The target is dihydroorotate dehydrogenase from Alphaproteobacteria.

Target sequence: MAYIYKIVPRNEWVEAEKLGLYNGSDIDAQDGFIHFSQEEQVADTANKHFRNQKDLLLICVDTHALDQNVLKYEISRGGALFPHLYGVLPLKSIVKIQEFLSDENGYFSFKERDD

Starting minibinder: LNEEFMELFREFQHAEFEENQLEAQIEIVRRKPNLSRRQKRALIRYLRRIRGRLRRRRRRREEGYDDYYYDY

In silico complex, binder last:
């Protein structure tokens, strides 16, 4: 169920909106797929790779709107399964975009409300 | 948007490339007369993503590397 998340610098997202799709970061290009996080992986990913960065967006994606043949959950950091998209992200799959802010020390937290 | 641009993405998404074909495909995209600079960059980035995946798969076969250490 059914949401996955991507931390994206705003300037990259502006380019994606001009194109009509999101084609991933330079790291995604090097690795061969677009990296995503499950909800519980977002904060750790942010603190490992995006600490102290400003002007970030958190993009929430409905996995049911993606081609299931190109969405893979693969073992990665810590032996956990991470969502990897072997395609492009169509903008119609996005359910929410939010500012993703760190605290005064540059650390991120994240949890979807489910109440 | 440009129908050729979206069509090329669909084509590349379904194509079965060998690693040695991708540099030629990148050069073909660079020379497309009817795509914008932004569109060419996006297609080239996608082809590089395919190339990276193929290179990693080859490295695993030949060198035994495990390359899932860093997730973003």
């Amino acid at each position: 169920m059914a949401y996955i998340y991507k931390i994206v610098p705003r300037n990259e997202w502006v380019e994606a909106e001009k194109l009509g799709l999101y084609n991933g970061s330079d790291i995604d290009a090097q690795d061969g797929f677009i990296h995503f996080s499950q909800e519980e992986q977002v904060a750790d990913t942010a603190n490992k790779h995006f600490r102290n960065q400003k002007d970030l967006l958190l993009i929430c994606v409905d996995t049911h709107a993606l081609d299931q043949n190109v969405l893979k959950y693969e073992i990665s950091r810590g032996g956990a399964l991470f969502p990897h998209l072997y395609g492009v992200l169509p903008l119609k799959s996005i359910v929410k975009i939010q500012e993703f802010l760190s605290d005064e020390n540059g650390y991120f937290s994240f949890k979807e409300r489910d109440d | 948007l440009n129908e050729e641009f979206m069509e090329l993405f669909r084509e590349f998404q379904h194509a079965e490339f060998e690693e040695n074909q991708l540099e030629a495909q990148i050069e073909i995209v660079r020379r497309k007369p009817n795509l914008s600079r932004r569109q060419k960059r996006a297609l080239i980035r996608y082809l590089r993503r395919i190339r990276g995946r193929l290179r990693r798969r080859r490295r695993r076969r030949e060198e035994g590397y495990d390359d899932y250490y860093y997730d973003y």

All structures and outcomes here are computed predictions, not measurements.

Problem: My colleague thinks Y46S+Y68W binds more poorly than the starting design. Is that true?

Solution: No, predicted binding is comparable. Binder Tyr46 rests on target Gly87 and Val88, whereas serine hydrogen-bonds to target Asn23. Binder Tyr68 only grazes the target, while the larger tryptophan covers target Phe33, Glu74 to Ser76 and His84. Gains and losses may cancel. The starting design remains the parent, the design on which the next step builds.

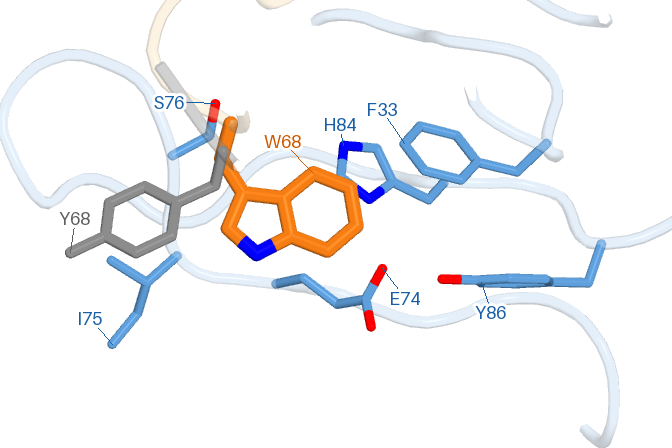
Y68W near target Phe33, Ile75 and His84, with the old side chain gray, the new one orange and target residues blue. Throughout, dashed lines are the polar contacts of just the one model drawn; some don't hold up in repeat predictions, and the text doesn't count them.

Problem: Would R53I+D71W disrupt binding?

Solution: Yes, binding is predicted to suffer, so the parent stays. Binder Arg53 hydrogen-bonds to the backbone of target Gly32, and binder Asp71 to target His35, Ser76 and His84. Hydrophobic replacements probably forfeit these bonds, though the mutant cannot be placed reliably.

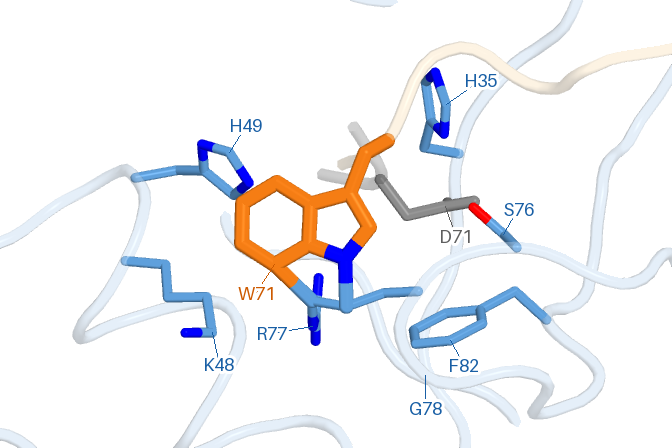
D71W near target His35, Ser76 and Phe82.

Problem: Characterise the binding outcome of R49I+Y72I.

Solution: Predicted binding is unchanged, and neither mutation is kept. Binder Arg49 hydrogen-bonds to the target backbone at Asn23 and Gly87, while binder Tyr72 lies against target Ile27, His35, His49 and Phe50. The mutant's pose is uncertain, so contacts cannot explain this tolerance.

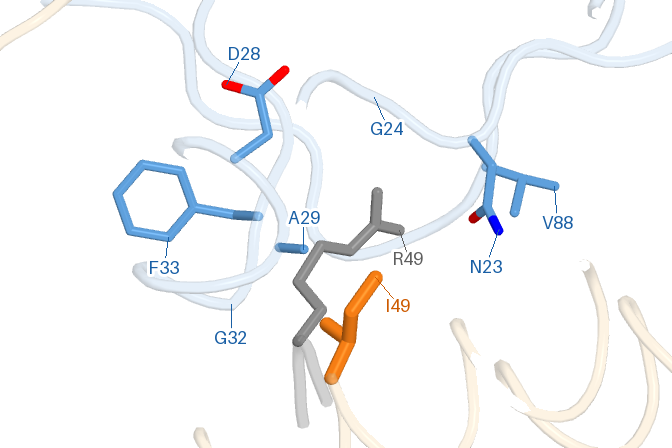
R49I near target Asn23, Ala29 and Phe33.

Problem: Is my colleague right to expect poorer binding from R49M+Y70P?

Solution: No, it is predicted to bind more strongly and becomes the parent. Binder Met49 gives up arginine's hydrogen bonds but still fits against target Asp28, Ala29, Gly32 and Phe33. Binder Tyr70 hardly reaches the target, whereas Pro70 meets target Asp31 and Phe33, and its backbone bonds to target Ser76. Proline may also stiffen the tail, but neither mutation is tested alone.

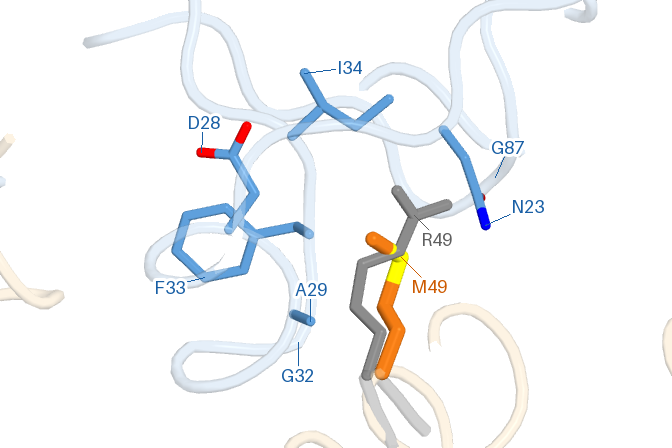
R49M near target Asp28, Gly32 and Phe33.

Problem: Would R45V disrupt binding?

Solution: No, modelled binding looks undisturbed, and the parent stays. Binder Arg45 forms a salt bridge with target Asp26 and bonds to the backbone of target Gly24. Valine only brushes target Asn23 and Ala29. Those polar bonds may contribute little overall, perhaps because water competes for them.

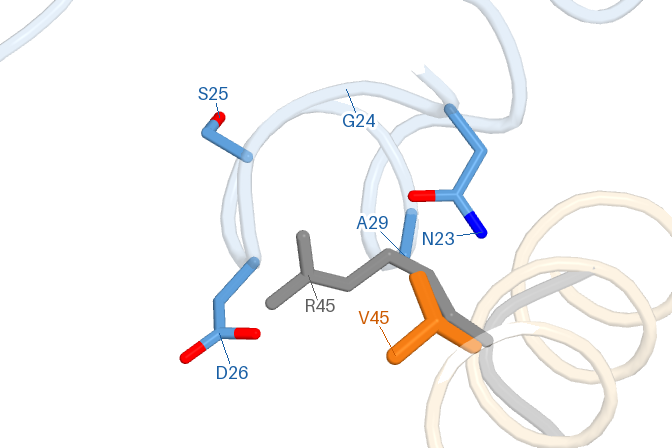
R45V near target Gly24, Asp26 and Ala29.

Problem: Characterise the effect of M49R+Y72Q.

Solution: Computed binding is about the same, so the parent stands. Binder Arg49 again hydrogen-bonds to target Asn23 and Gly87. Binder Gln72 keeps target Ile27 and His35 while trading Phe50 for His49. Either both mutations matter little or they offset each other.

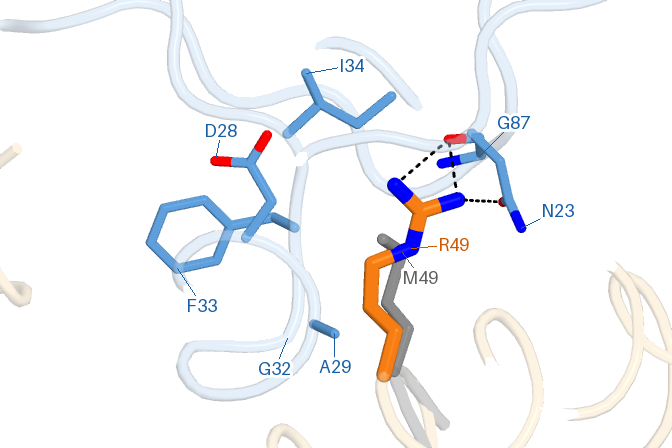
M49R near target Asn23, Phe33 and Gly87.

Problem: My colleague suspects F5A+M49N binds more poorly than the parent. Do you agree?

Solution: Yes, so does the prediction, and both mutations are dropped. Binder Phe5 leans on target Leu19 and Leu21, and binder Met49 on the patch around target Phe33. Small alanine and polar asparagine plausibly weaken that packing, although there is no dependable pose to check.

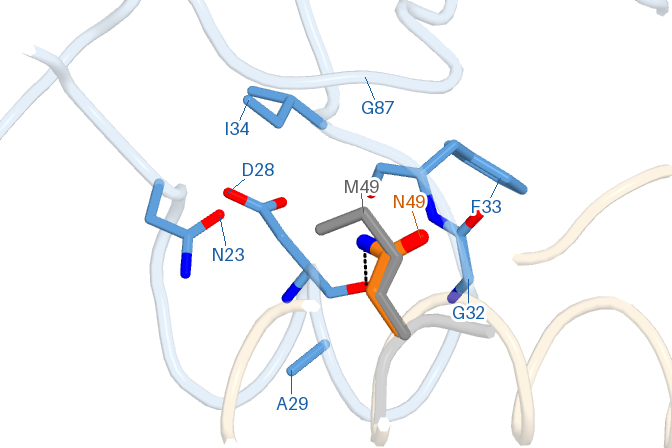
M49N near target Ala29, Gly32 and Phe33.

Problem: Would F5Y+F9N disrupt binding?

Solution: Yes, predicted binding weakens, and the parent is retained. Binder Phe5 and Phe9 together cover target Leu19, Leu21 and Val88. Both mutations bring polar groups to this greasy surface, a likely cost, but the mutant's placement is unresolved.

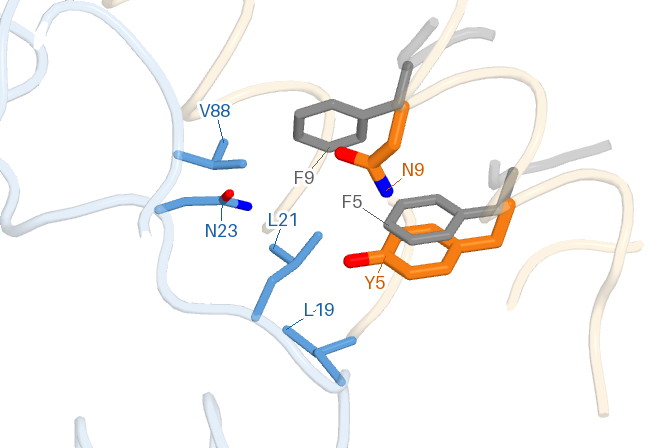
F5Y+F9N near target Leu19, Leu21 and Val88.

Problem: Characterise the outcome of Y46F+R56M.

Solution: Predicted binding holds level, and neither mutation advances. Binder Phe46 still touches target Val88, while binder Met56 loses arginine's hydrogen bond to the backbone of target Asp31. Neither that bond nor the tyrosine hydroxyl appears essential.

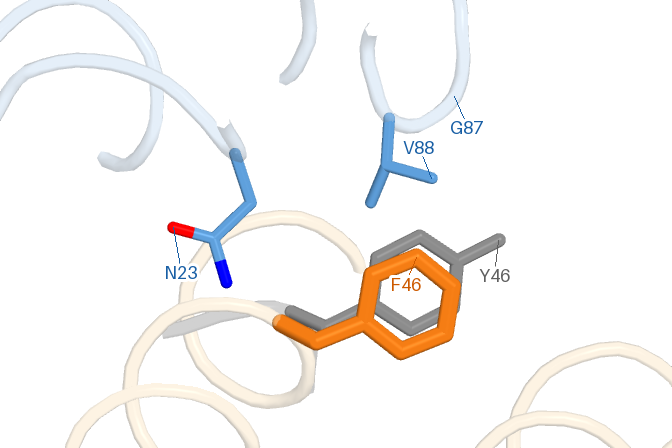
Y46F near target Asn23, Gly87 and Val88.

Problem: Does R48Q+Y72W bind more poorly, as my colleague believes?

Solution: No, modelled binding is stronger, making this the parent. Binder position 48 only skims target Ala29 with either side chain. Binder Trp72 keeps target Ile27 and His35, exchanges Phe50 for Thr45, His49 and Phe82, and bonds through its backbone to target His35 and His84. Binder Asp71 also gains backbone hydrogen bonds with target Arg77. A better-seated tail is a plausible cause, though R48Q may contribute.

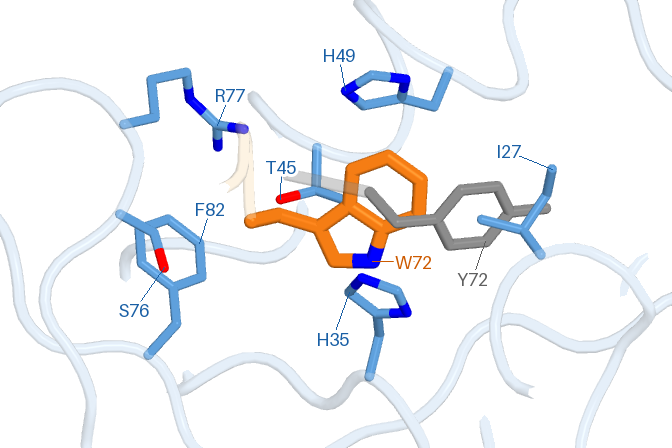
Y72W near target Ile27, His35 and His49, with the old binder laid onto the new pose.

Problem: Would F5M disrupt binding?

Solution: No, it greatly enhances predicted binding and is carried forward. Binder Met5 touches target Leu19, just as phenylalanine does. Elsewhere, binder Leu1, Met6 and Trp72 gain contacts with target Gly20, Leu21 and Phe50, respectively. Flexible, nonpolar methionine may let the first helix settle better, though its own contacts do not explain so large a gain.

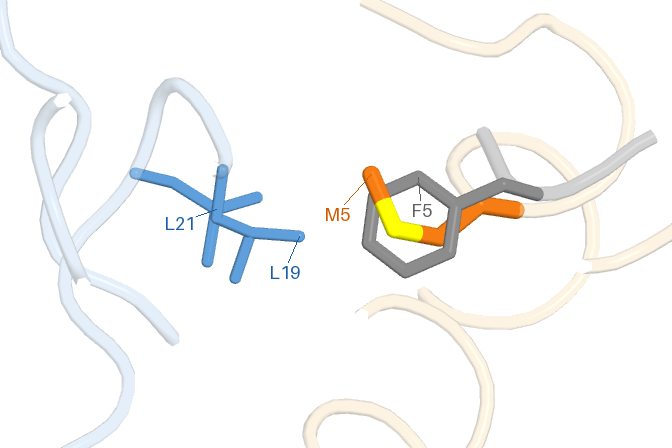
F5M near target Leu19 and Leu21, with the old binder laid onto the new pose.

Problem: Characterise the binding outcome of Q21M+Y69P.

Solution: Predicted binding is impaired, so the parent stays. Binder position 21, in the second helix, has no lasting target contact either way. In the tail, Pro69 trades tyrosine's packing on target Ile75 and Ser76 for Phe33 and His84. It gains a backbone bond with target Arg77 while binder Asp71 loses one, suggesting an unhelpful shift of the tail.

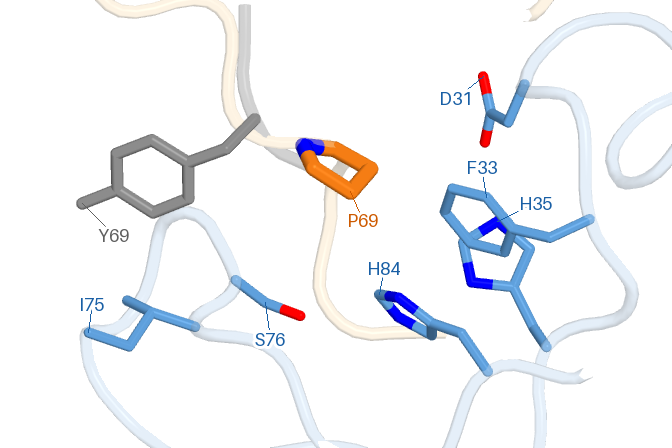
Y69P near target Phe33, Ile75 and Ser76.

Problem: My colleague expects L1P+Y69P to weaken binding. What is your opinion?

Solution: The prediction supports your colleague, and the pair is discarded. Binder Pro1 largely loses leucine's contact with target Gly20. Binder Pro69 again leaves target Ile75 and Ser76, and binder Asp71 loses its backbone bonds to target Arg77. The repetition casts suspicion on Y69P without isolating it.

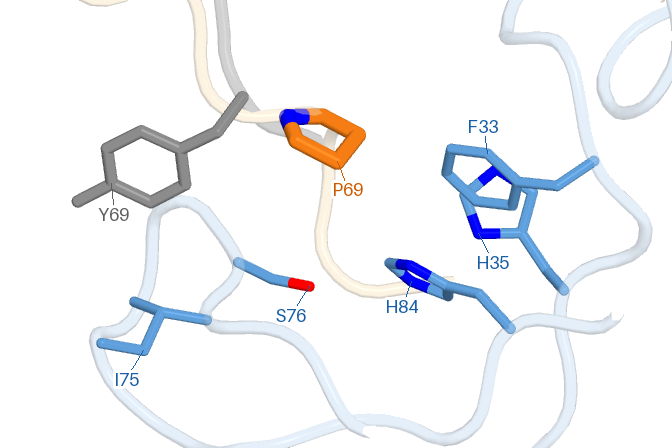
Y69P near target Phe33, Ile75 and His84.

Problem: Would F9L+W72Q disrupt binding?

Solution: No, computed binding improves, and this becomes the parent. Binder Leu9 has less contact than phenylalanine with target Leu21 and Val88. Binder Gln72 touches target Ile27, His35 and His49 but lacks tryptophan's hydrogen bonds. These local losses do not explain the gain. A rearranged tail might, since binder Tyr68 takes over target Ile75 and Ser76 from binder Tyr69 and also reaches target Gly79.

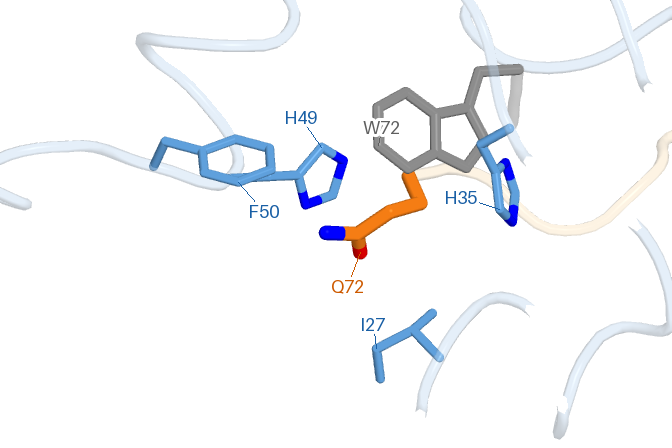
W72Q near target Ile27, His35 and His49, with the old binder laid onto the new pose.

Problem: Characterise the effect of G52Q+D67A.

Solution: Predicted binding is severely impaired, and the parent stands. Where glycine has only glancing contact, binder Gln52 presses on target Gln30 and Asp31 and bonds to the former's backbone. Binder Ala67 loses aspartate's faint touch on target Ile75. Binder Arg41 also loses its salt bridge to target Glu15, and binder Gln72 leaves target Ile27 and His49. Added bulk may displace the third helix, though the lost charge could also matter.

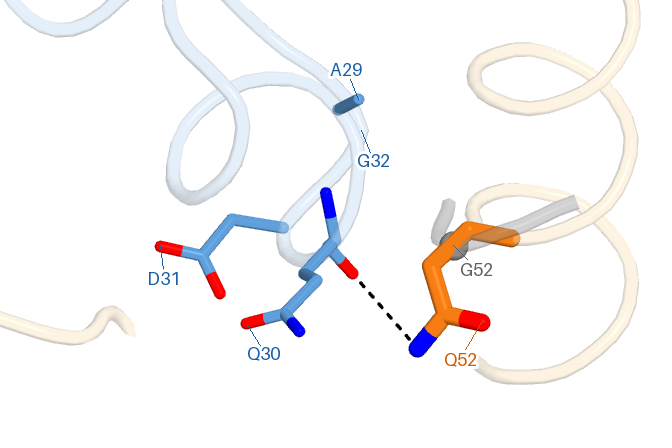
G52Q near target Ala29, Gln30 and Asp31.

Problem: Is Y69P+Q72W a poorer binder than the parent, as my colleague thinks?

Solution: Yes, it is predicted to be, and it is not kept. Binder Tyr69 now lies against target Phe33, Glu74 and His84, hydrogen-bonds to Glu74, and bonds through its backbone to target Ile75 and Ser76. Proline, lacking both the phenol ring and a backbone NH, loses these interactions. Binder Trp72 adds target Thr45 and Phe50, apparently without compensating.

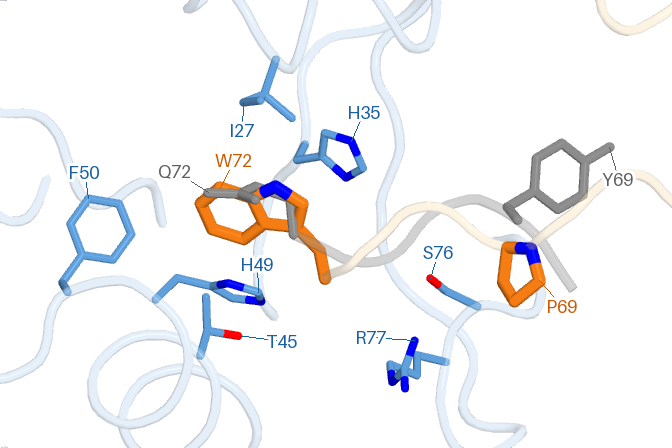
Y69P+Q72W near target His35, Phe50 and Ser76.

The best design carries F5M+F9L+R48Q+R49M+Y70P+Y72Q and is predicted to bind far better than the start.

Final sequence: LNEEMMELLREFQHAEFEENQLEAQIEIVRRKPNLSRRQKRALIRYLQMIRGRLRRRRRRREEGYDDYYPDQ

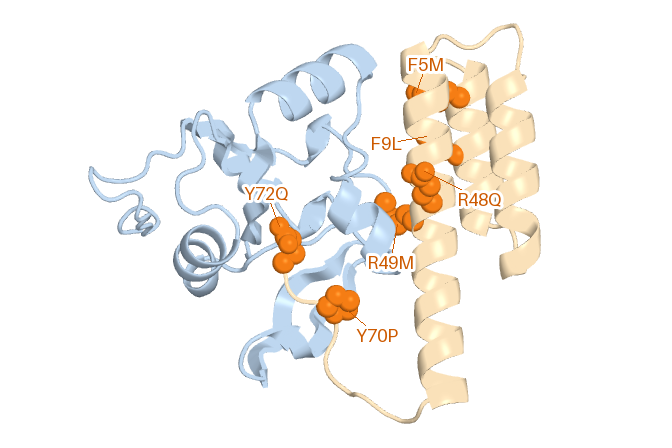
The final complex, with the target pale blue, the binder pale orange and side chains that differ from the start as orange spheres.

Against this target, the predictions favor nonpolar side chains on the binder's first helix, with Met5 and Met6 covering target Leu19 and Leu21. F5M is the only gain traced to a single mutation. Leucine serves at binder position 9.

On the third helix, the favored design sets binder Arg38 and Arg41 against target Glu15, and binder Met49 against target Gly32 and Phe33, although arginine also appears workable at 49. Binder positions 45, 46 and 56 tolerate the substitutions tried.

In the binder's tail, the predictions favor aromatic Tyr68 and Tyr69 followed by Pro70 along the target strand around Ser76, with acidic Asp71 beside target Lys48 and Arg77. Glutamine suffices at binder position 72, where more contact does not reliably help.

They disfavor binders with proline at 69, glutamine in place of Gly52, hydrophobic replacements at 53 and 71, alanine or tyrosine at 5, and asparagine at 9 or 49. Each of these warnings rests on paired mutations, so individual blame remains uncertain.